# Side-chain swaps in a minibinder against dodecin

The target is dodecin: MSAHIYKKLEIVGSSATSIEEAVNNAVAKAAETIRNIRWVELVETRCHVENQKIAYWQVTCKIGFTLDEN

The starting minibinder has 78 residues: SEDEDEDDAAALLRRQLRLAERVAKELAKLIPDEVAEIVIRPALSPDGELTLTFDIHTDDGRITVTIDENGVEIEIEN

Modelled complex:
């Protein structure tokens, strides 16, 4: 009957390799301390360019999870 | 089934991320500055088509590149 209560936490993942790895790193890290993760939103991707090459990727994610009721 | 729907959506997402990576790498080659930042944002056009916007931030200003099914648009701000 009642809907779950959700919280979102914003986290930035990074990777020297790819956007996908940056997202995976963020989710994996969040999962170490956050229970009941339900979804991830990809908010924004940044990459840092040094001397005409991508040095690393950063992906801002919002991690959605349910709060424990008891 | 629900599993098939999730696999299709994940495959589409991975293709779009790879496109974003390829475009960002090509744009990086065109930036003469030693350092810059590219910010990538997905958007929907008024027609409901998915677009990718690449905001290039350098010391000299900002360049916005937008890519959709119809082509590439470039906007320069000083």
């Amino acid at each position: 009957m009642s809907a779950h209560i959700y919280k979102k936490l914003e986290i930035v993942g990074s990777s020297a390799t790819s956007i996908e790895e940056a997202v995976n790193n963020a989710v994996a890290k969040a999962a170490e301390t956050i229970r009941n993760i339900r979804w991830v939103e990809l908010v924004e991707t940044r990459c840092h360019v040094e001397n005409q090459k991508i040095a690393y990727w950063q992906v801002t994610c919002k991690i959605g999870f349910t709060l424990d009721e008891n | 089934s629900e599993d098939e729907d999730e696999d299709d959506a994940a495959a589409l997402l991975r293709r779009q991320l790879r496109l974003a990576e390829r475009v960002a790498k090509e744009l990086a080659k065109l930036i003469p500055d030693e350092v810059a930042e590219i910010v990538i944002r997905p958007a929907l056009s008024p027609d409901g088509e998915l677009t990718l916007t690449f905001d290039i931030h350098t010391d000299d200003g900002r360049i916005t590149v937008t890519i959709d099914e119809n082509g590439v648009e470039i906007e320069i701000e000083n």

The binder's first strand pairs with the target's strand at Thr45, Cys47 and Val49. Alongside it, the binder's first helix covers the target's Ile19, Leu42 and Trp57. All structures and binding outcomes here are computed, with nothing measured at the bench.

Each mutant is made from the running best and compared with it.

## Mutant 1: Lys25Ala, Glu34His, Ala36Met, Ile38Tyr

What's the binding verdict on these four swaps?

Result: Unfavorable, with much weaker binding predicted. Beforehand, binder residues 34, 36 and 38 make backbone hydrogen bonds to the target's Asn51, Val49 and Cys47, while binder Lys25 only grazes the surface. The mutant has no reliable placement. Bulkier side chains may disrupt the strand pairing.

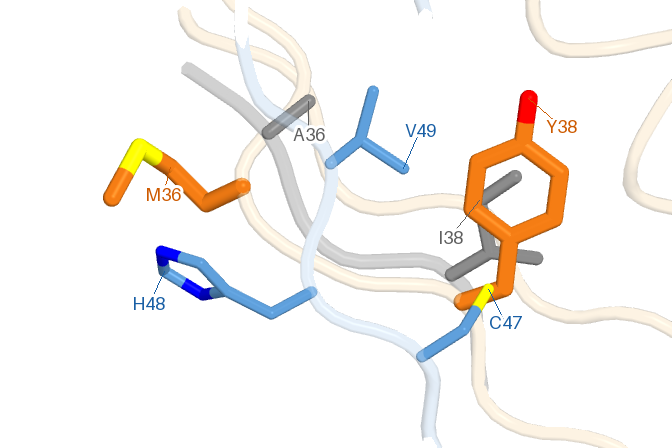
Ile38Tyr and Ala36Met by target Cys47, His48 and Val49, with old side chains gray, new ones orange and target residues blue. Dashes in these pictures mark polar contacts in a single prediction; the description keeps to bonds found in a majority of the models.

## Mutant 2: Arg14Gly, Glu21Ile, Ala28Arg, Ile38Ala

These swaps would impair recognition of dodecin. True?

Result: True, predicted recognition suffers badly. The original binder residues supply a salt bridge to target Glu20 and packing against target Ile19, Trp57, Val49 and Cys47. With helix and strand both altered, no convincing complex forms, and the blame can't be divided.

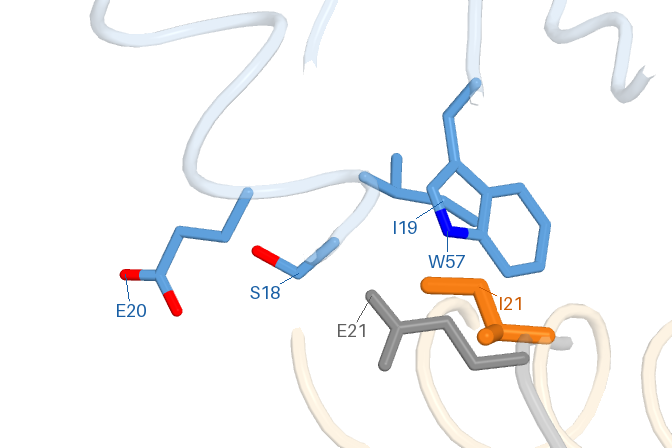
Glu21Ile, laid onto the earlier pose, by target Ser18, Ile19, Glu20 and Trp57.

## Mutant 3: Leu17Ile, Ile31Phe, Ala36Tyr, Ile38His

Is this set harmful or helpful to the complex?

Result: Very harmful, by prediction. Binder Leu17 originally rests on target Ile19, and binder Ile31 hydrogen-bonds through its backbone to target Gln52. The mutant's position is uncertain, perhaps because the new rings at 36 and 38 crowd the paired strands.

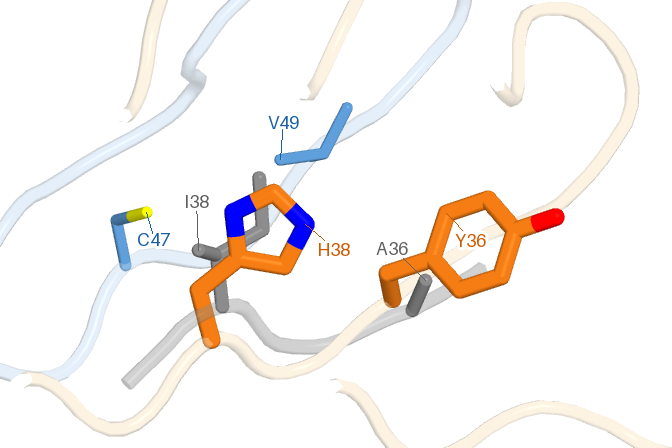
Ile38His and Ala36Tyr by target Cys47 and Val49.

## Mutant 4: Ile38Asp, Arg41Phe

Thinking about this pair for the binder: worth it?

Result: Probably not; binding is predicted to fall sharply. Phenylalanine can't keep binder Arg41's salt bridge to target Glu44, and aspartate brings a charge where isoleucine nestles against target Cys47 and Val49. The cost of burying that charge may explain why no clear binding mode emerges.

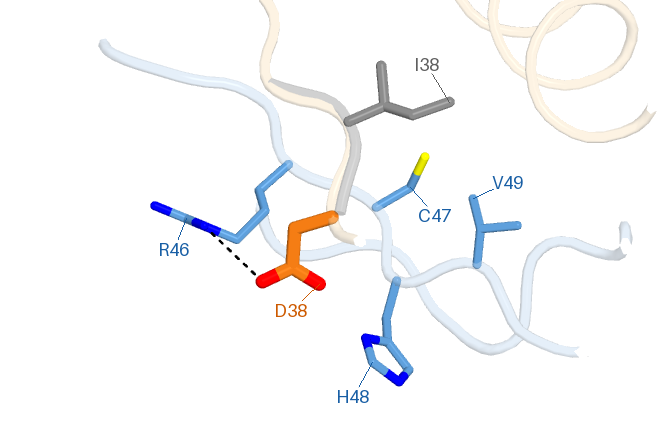
Ile38Asp by target Arg46, Cys47, His48 and Val49.

## Mutant 5: Glu21Gln, Glu34Asp

Could you tell me whether these swaps are likely to hurt the interaction?

Result: No, the predicted interaction stays about the same. Like the similarly shaped glutamate, binder Gln21 lies against target Ser18, Ile19 and Trp57 and hydrogen-bonds to Ile19's backbone. Binder Asp34 keeps the backbone bond to target Asn51. The starting design remains the running best.

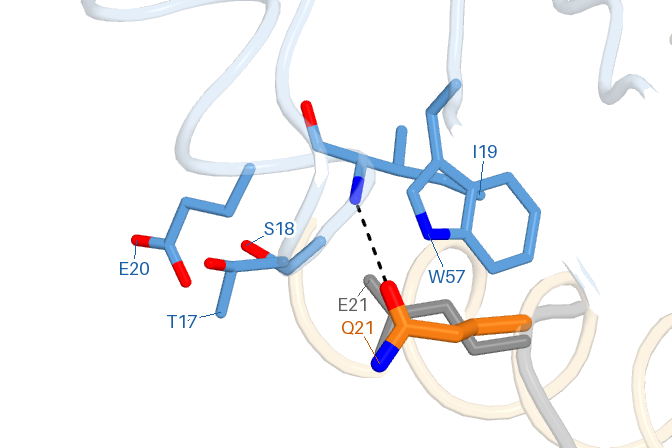
Glu21Gln by target Ser18, Ile19, Glu20 and Trp57.

## Mutant 6: Arg14Tyr, Leu17Met

What's the verdict on these two helix swaps?

Result: Favorable, with stronger binding predicted. Where leucine touches only target Ile19, binder Met17 also reaches target Glu20, Val23 and Leu42. Its longer, flexible chain seems to suit this largely hydrophobic patch. Binder Tyr14 leans on Glu20, replacing a salt bridge. Both swaps join the running best.

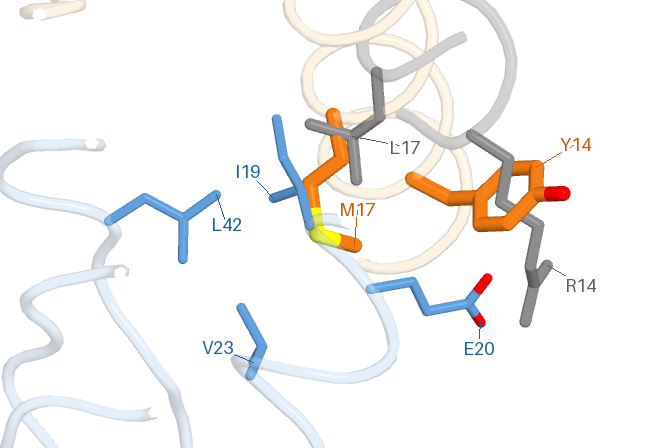
Leu17Met and Arg14Tyr by target Ile19, Glu20, Val23 and Leu42.

## Mutant 7: Glu21Thr, Ile31Val, Val35Thr, Ala43Pro

This set would impair recognition. True?

Result: Not true; recognition is predicted to improve. Binder Thr21 stops packing against target Ile19 but keeps the bond to its backbone and adds a hydrogen bond to target Glu20. Removing a negative charge beside that glutamate may help, although Glu21Gln brought no gain in mutant 5.

The binder's Val31 makes a backbone hydrogen bond to target Gln52, its Thr35 meets target His48, and its Pro43 meets target Val43. Binder Tyr14 also gains a hydrogen bond to target Asn24, while some packing elsewhere is lost. No swap can claim sole credit, and all four join the running best.

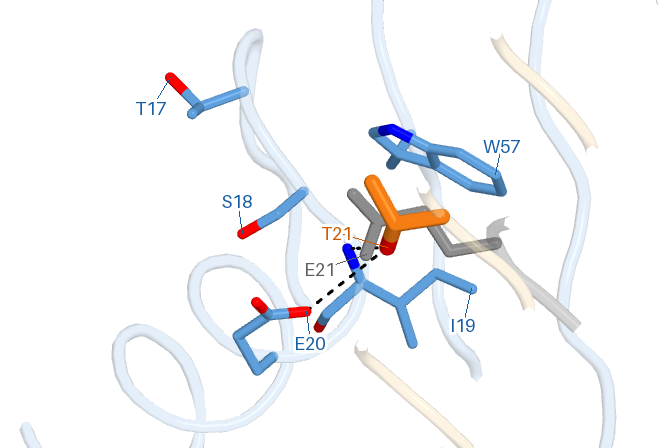
Glu21Thr by target Ser18, Ile19, Glu20 and Trp57.

## Mutant 8: Tyr14Arg, Glu34Asp

Is this pair harmful or helpful?

Result: Neither; the computed effect is roughly neutral. Binder Arg14 still touches target Glu20 but lacks tyrosine's contact with target Asn24, and binder Asp34 keeps its backbone bond. Since restoring arginine costs little, Leu17Met probably explains more of mutant 6's gain. Neither swap is kept.

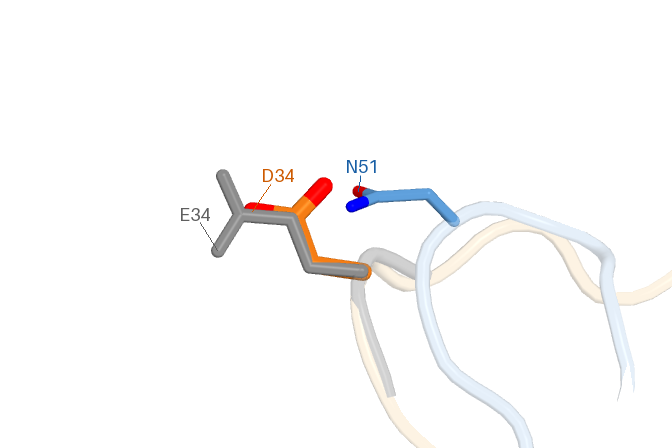
Glu34Asp by target Asn51.

## Mutant 9: Met17Gln, Ala24Leu, Ala36Asn, Ile38Thr

Are these four worth making?

Result: Probably not; a steep drop in binding is predicted. Polar side chains replace the binder's hydrophobic Met17 and Ile38 and its strand-paired Ala36, while leucine adds bulk where binder Ala24 meets target Trp57. Poorer packing is plausible, but the mutant can't be placed reliably.

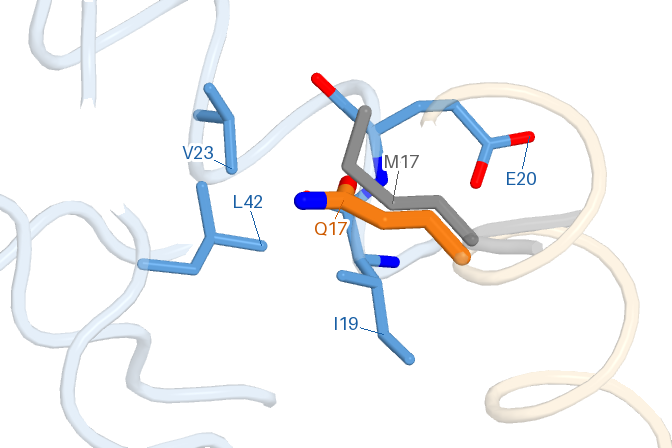
Met17Gln, laid onto the earlier pose, by target Ile19, Glu20, Val23 and Leu42.

## Mutant 10: Glu34Asp, Thr64Ile

Would you mind saying whether these swaps are likely to hurt?

Result: No, modelled binding stays about level. Binder Asp34 preserves the backbone bond to target Asn51, and position 64, on the binder's third strand, has no lasting target contact either way. The running best stands.

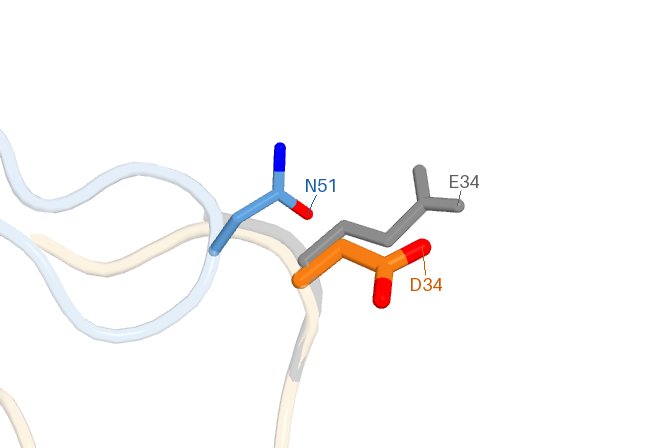
Glu34Asp beside target Asn51.

## Mutant 11: Val23Ile, Arg41Asp

What's the binding verdict here?

Result: Indifferent, with no real change predicted. Neither binder position holds the target steadily before or after, as Arg41's original salt bridge is already absent from the running best. The binder's Ile40 and Leu44 lose touch with target Trp57 and Ile19, respectively, at little apparent cost. Neither swap is kept.

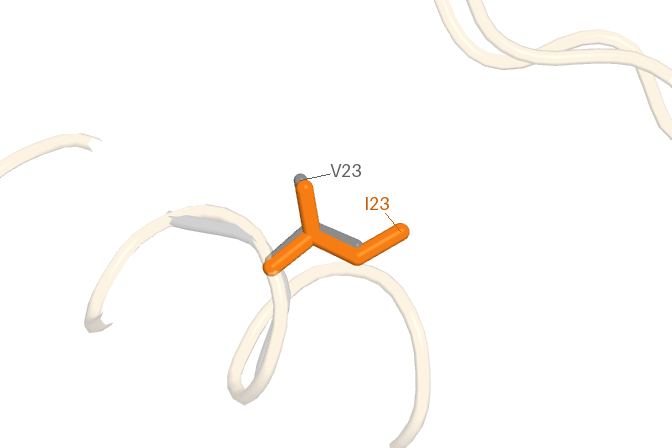
Val23Ile, with no target residue close enough to draw.

## Mutant 12: Lys25Arg, Glu34Asp

This pair would impair recognition. True?

Result: Not true; predicted recognition holds steady. On the binder's helix, Arg25 keeps lysine's contact with target Ile54 and adds a hydrogen bond to the backbone of target Thr17. Binder Asp34 still pairs with target Asn51. The extra bond brings no evident gain, and the running best is unchanged.

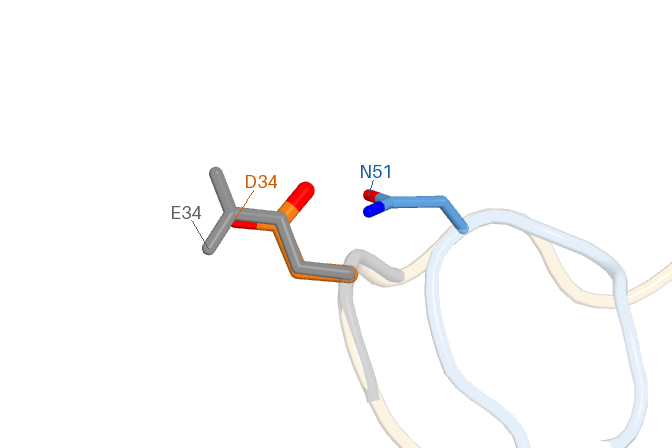
Glu34Asp next to target Asn51.

## Mutant 13: Met17Tyr, Ala28Ile, Glu34His, Leu44Asn

Do these swaps harm or help the complex?

Result: They are predicted to harm it greatly. In the running best, binder Met17 and Leu44 both cover target Ile19 and Leu42, and binder Ala28 fits against target Val49 and Lys53. The mutant finds no dependable fit, possibly through crowding at 17 and 28 or lost hydrophobic contact at 44.

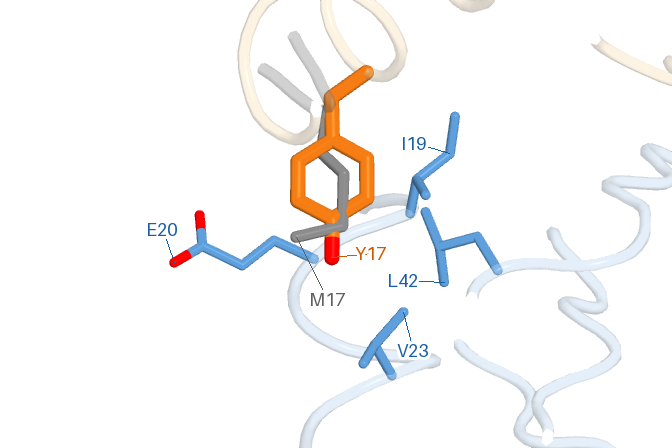
Met17Tyr by target Ile19, Glu20, Val23 and Leu42.

## Mutant 14: Leu13Asn, Ala20Pro, Glu34Lys, Thr35Ile

Considering this set for the binder: worth it?

Result: Probably not; binding is expected to fall a long way. Binder position 13 loses target Leu42 and position 35 loses target His48, though binder Lys34 keeps its backbone bond. Despite new contacts elsewhere, the binder's Tyr14, Met17 and Thr21 each shed some packing, suggesting that proline distorts their helix.

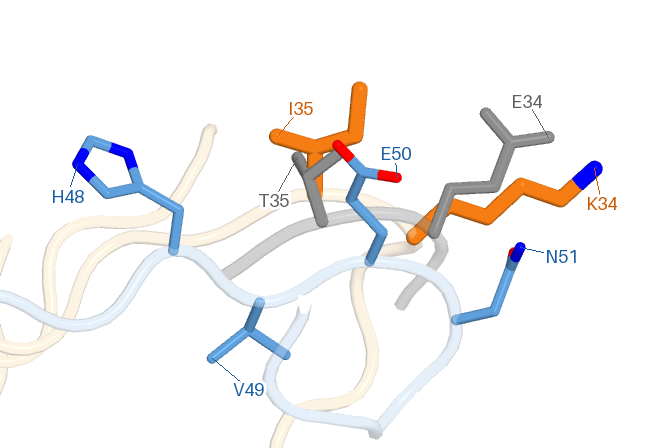
Glu34Lys and Thr35Ile by target His48, Val49, Glu50 and Asn51.

## Mutant 15: Ala24Glu, Glu34Lys, Ala36Gly, Glu37Met

May I ask whether these swaps are likely to hurt the interaction?

Result: Yes, the predicted damage is large. Methionine can't reproduce binder Glu37's salt bridge to target Arg46 and is a poor substitute in its hydrogen bond to target His48. Glutamate at 24 may crowd target Trp57, and glycine may loosen the binder's strand, but there is no trustworthy complex to check.

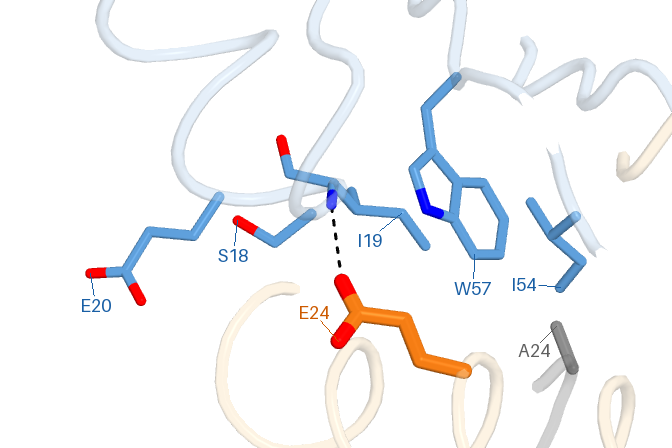
Ala24Glu by target Ser18, Ile19, Glu20, Ile54 and Trp57.

## Mutant 16: Met17Trp, Ala24Glu, Asp33Asn, Ala36Tyr

What's the verdict on this combination?

Result: Unfavorable, with far weaker binding predicted. Binder Asp33 has no steady target contact, but the other swaps enlarge residues that meet target Ile19, Trp57 and Val49. The mutant has no well-defined bound position, plausibly because of overfilling.

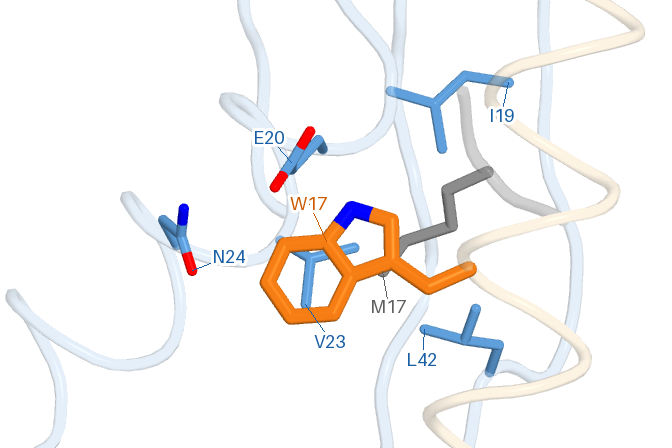
Met17Trp by target Ile19, Glu20, Val23, Asn24 and Leu42.

## The final design

Mutant 7 is the overall best, with far better predicted binding than the start and a confidently modelled interface. It carries Arg14Tyr, Leu17Met, Glu21Thr, Ile31Val, Val35Thr and Ala43Pro.

Its sequence is: SEDEDEDDAAALLYRQMRLATRVAKELAKLVPDETAEIVIRPPLSPDGELTLTFDIHTDDGRITVTIDENGVEIEIEN

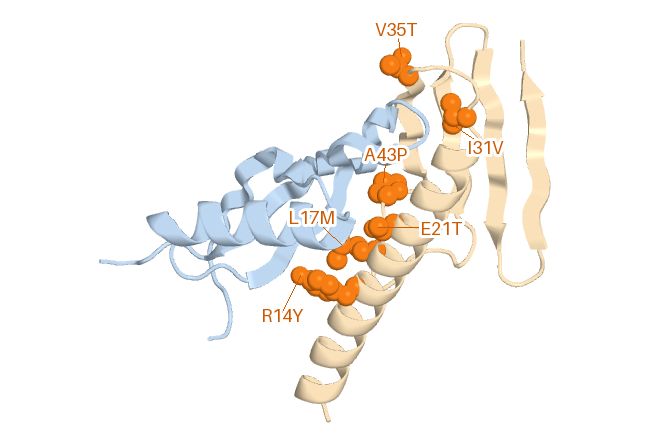
The final complex, with the target pale blue, the binder pale orange and side chains that differ from the start as orange spheres.

## What dodecin wants from a binder

The predictions favor backbone pairing from binder positions 34, 36, 38 and 40 to the target's Asn51, Val49, Cys47 and Thr45. Along this stretch of the binder, they favor a small Ala36, hydrophobic Ile38 and Ile40, and an acidic Glu37 facing target Arg46. Glutamate and aspartate both serve at 34.

On the binder's helix, the favored combination has Leu13 against target Leu42, flexible Met17 on the patch around target Ile19, and Thr21 hydrogen-bonding to target Glu20. Small alanines at 24 and 28 sit against target Trp57 and Val49. The binder's Val31, Thr35 and Pro43 add contacts around the strand, while its positions 14, 23, 25, 41 and 64 tolerate some change.

The predictions argue against replacing binder Ile38 or Ala36, enlarging the alanines at 24 and 28, placing aromatic or polar residues at 17, or putting proline mid-helix. Those swaps always came with others, so each warning is an inference from combinations.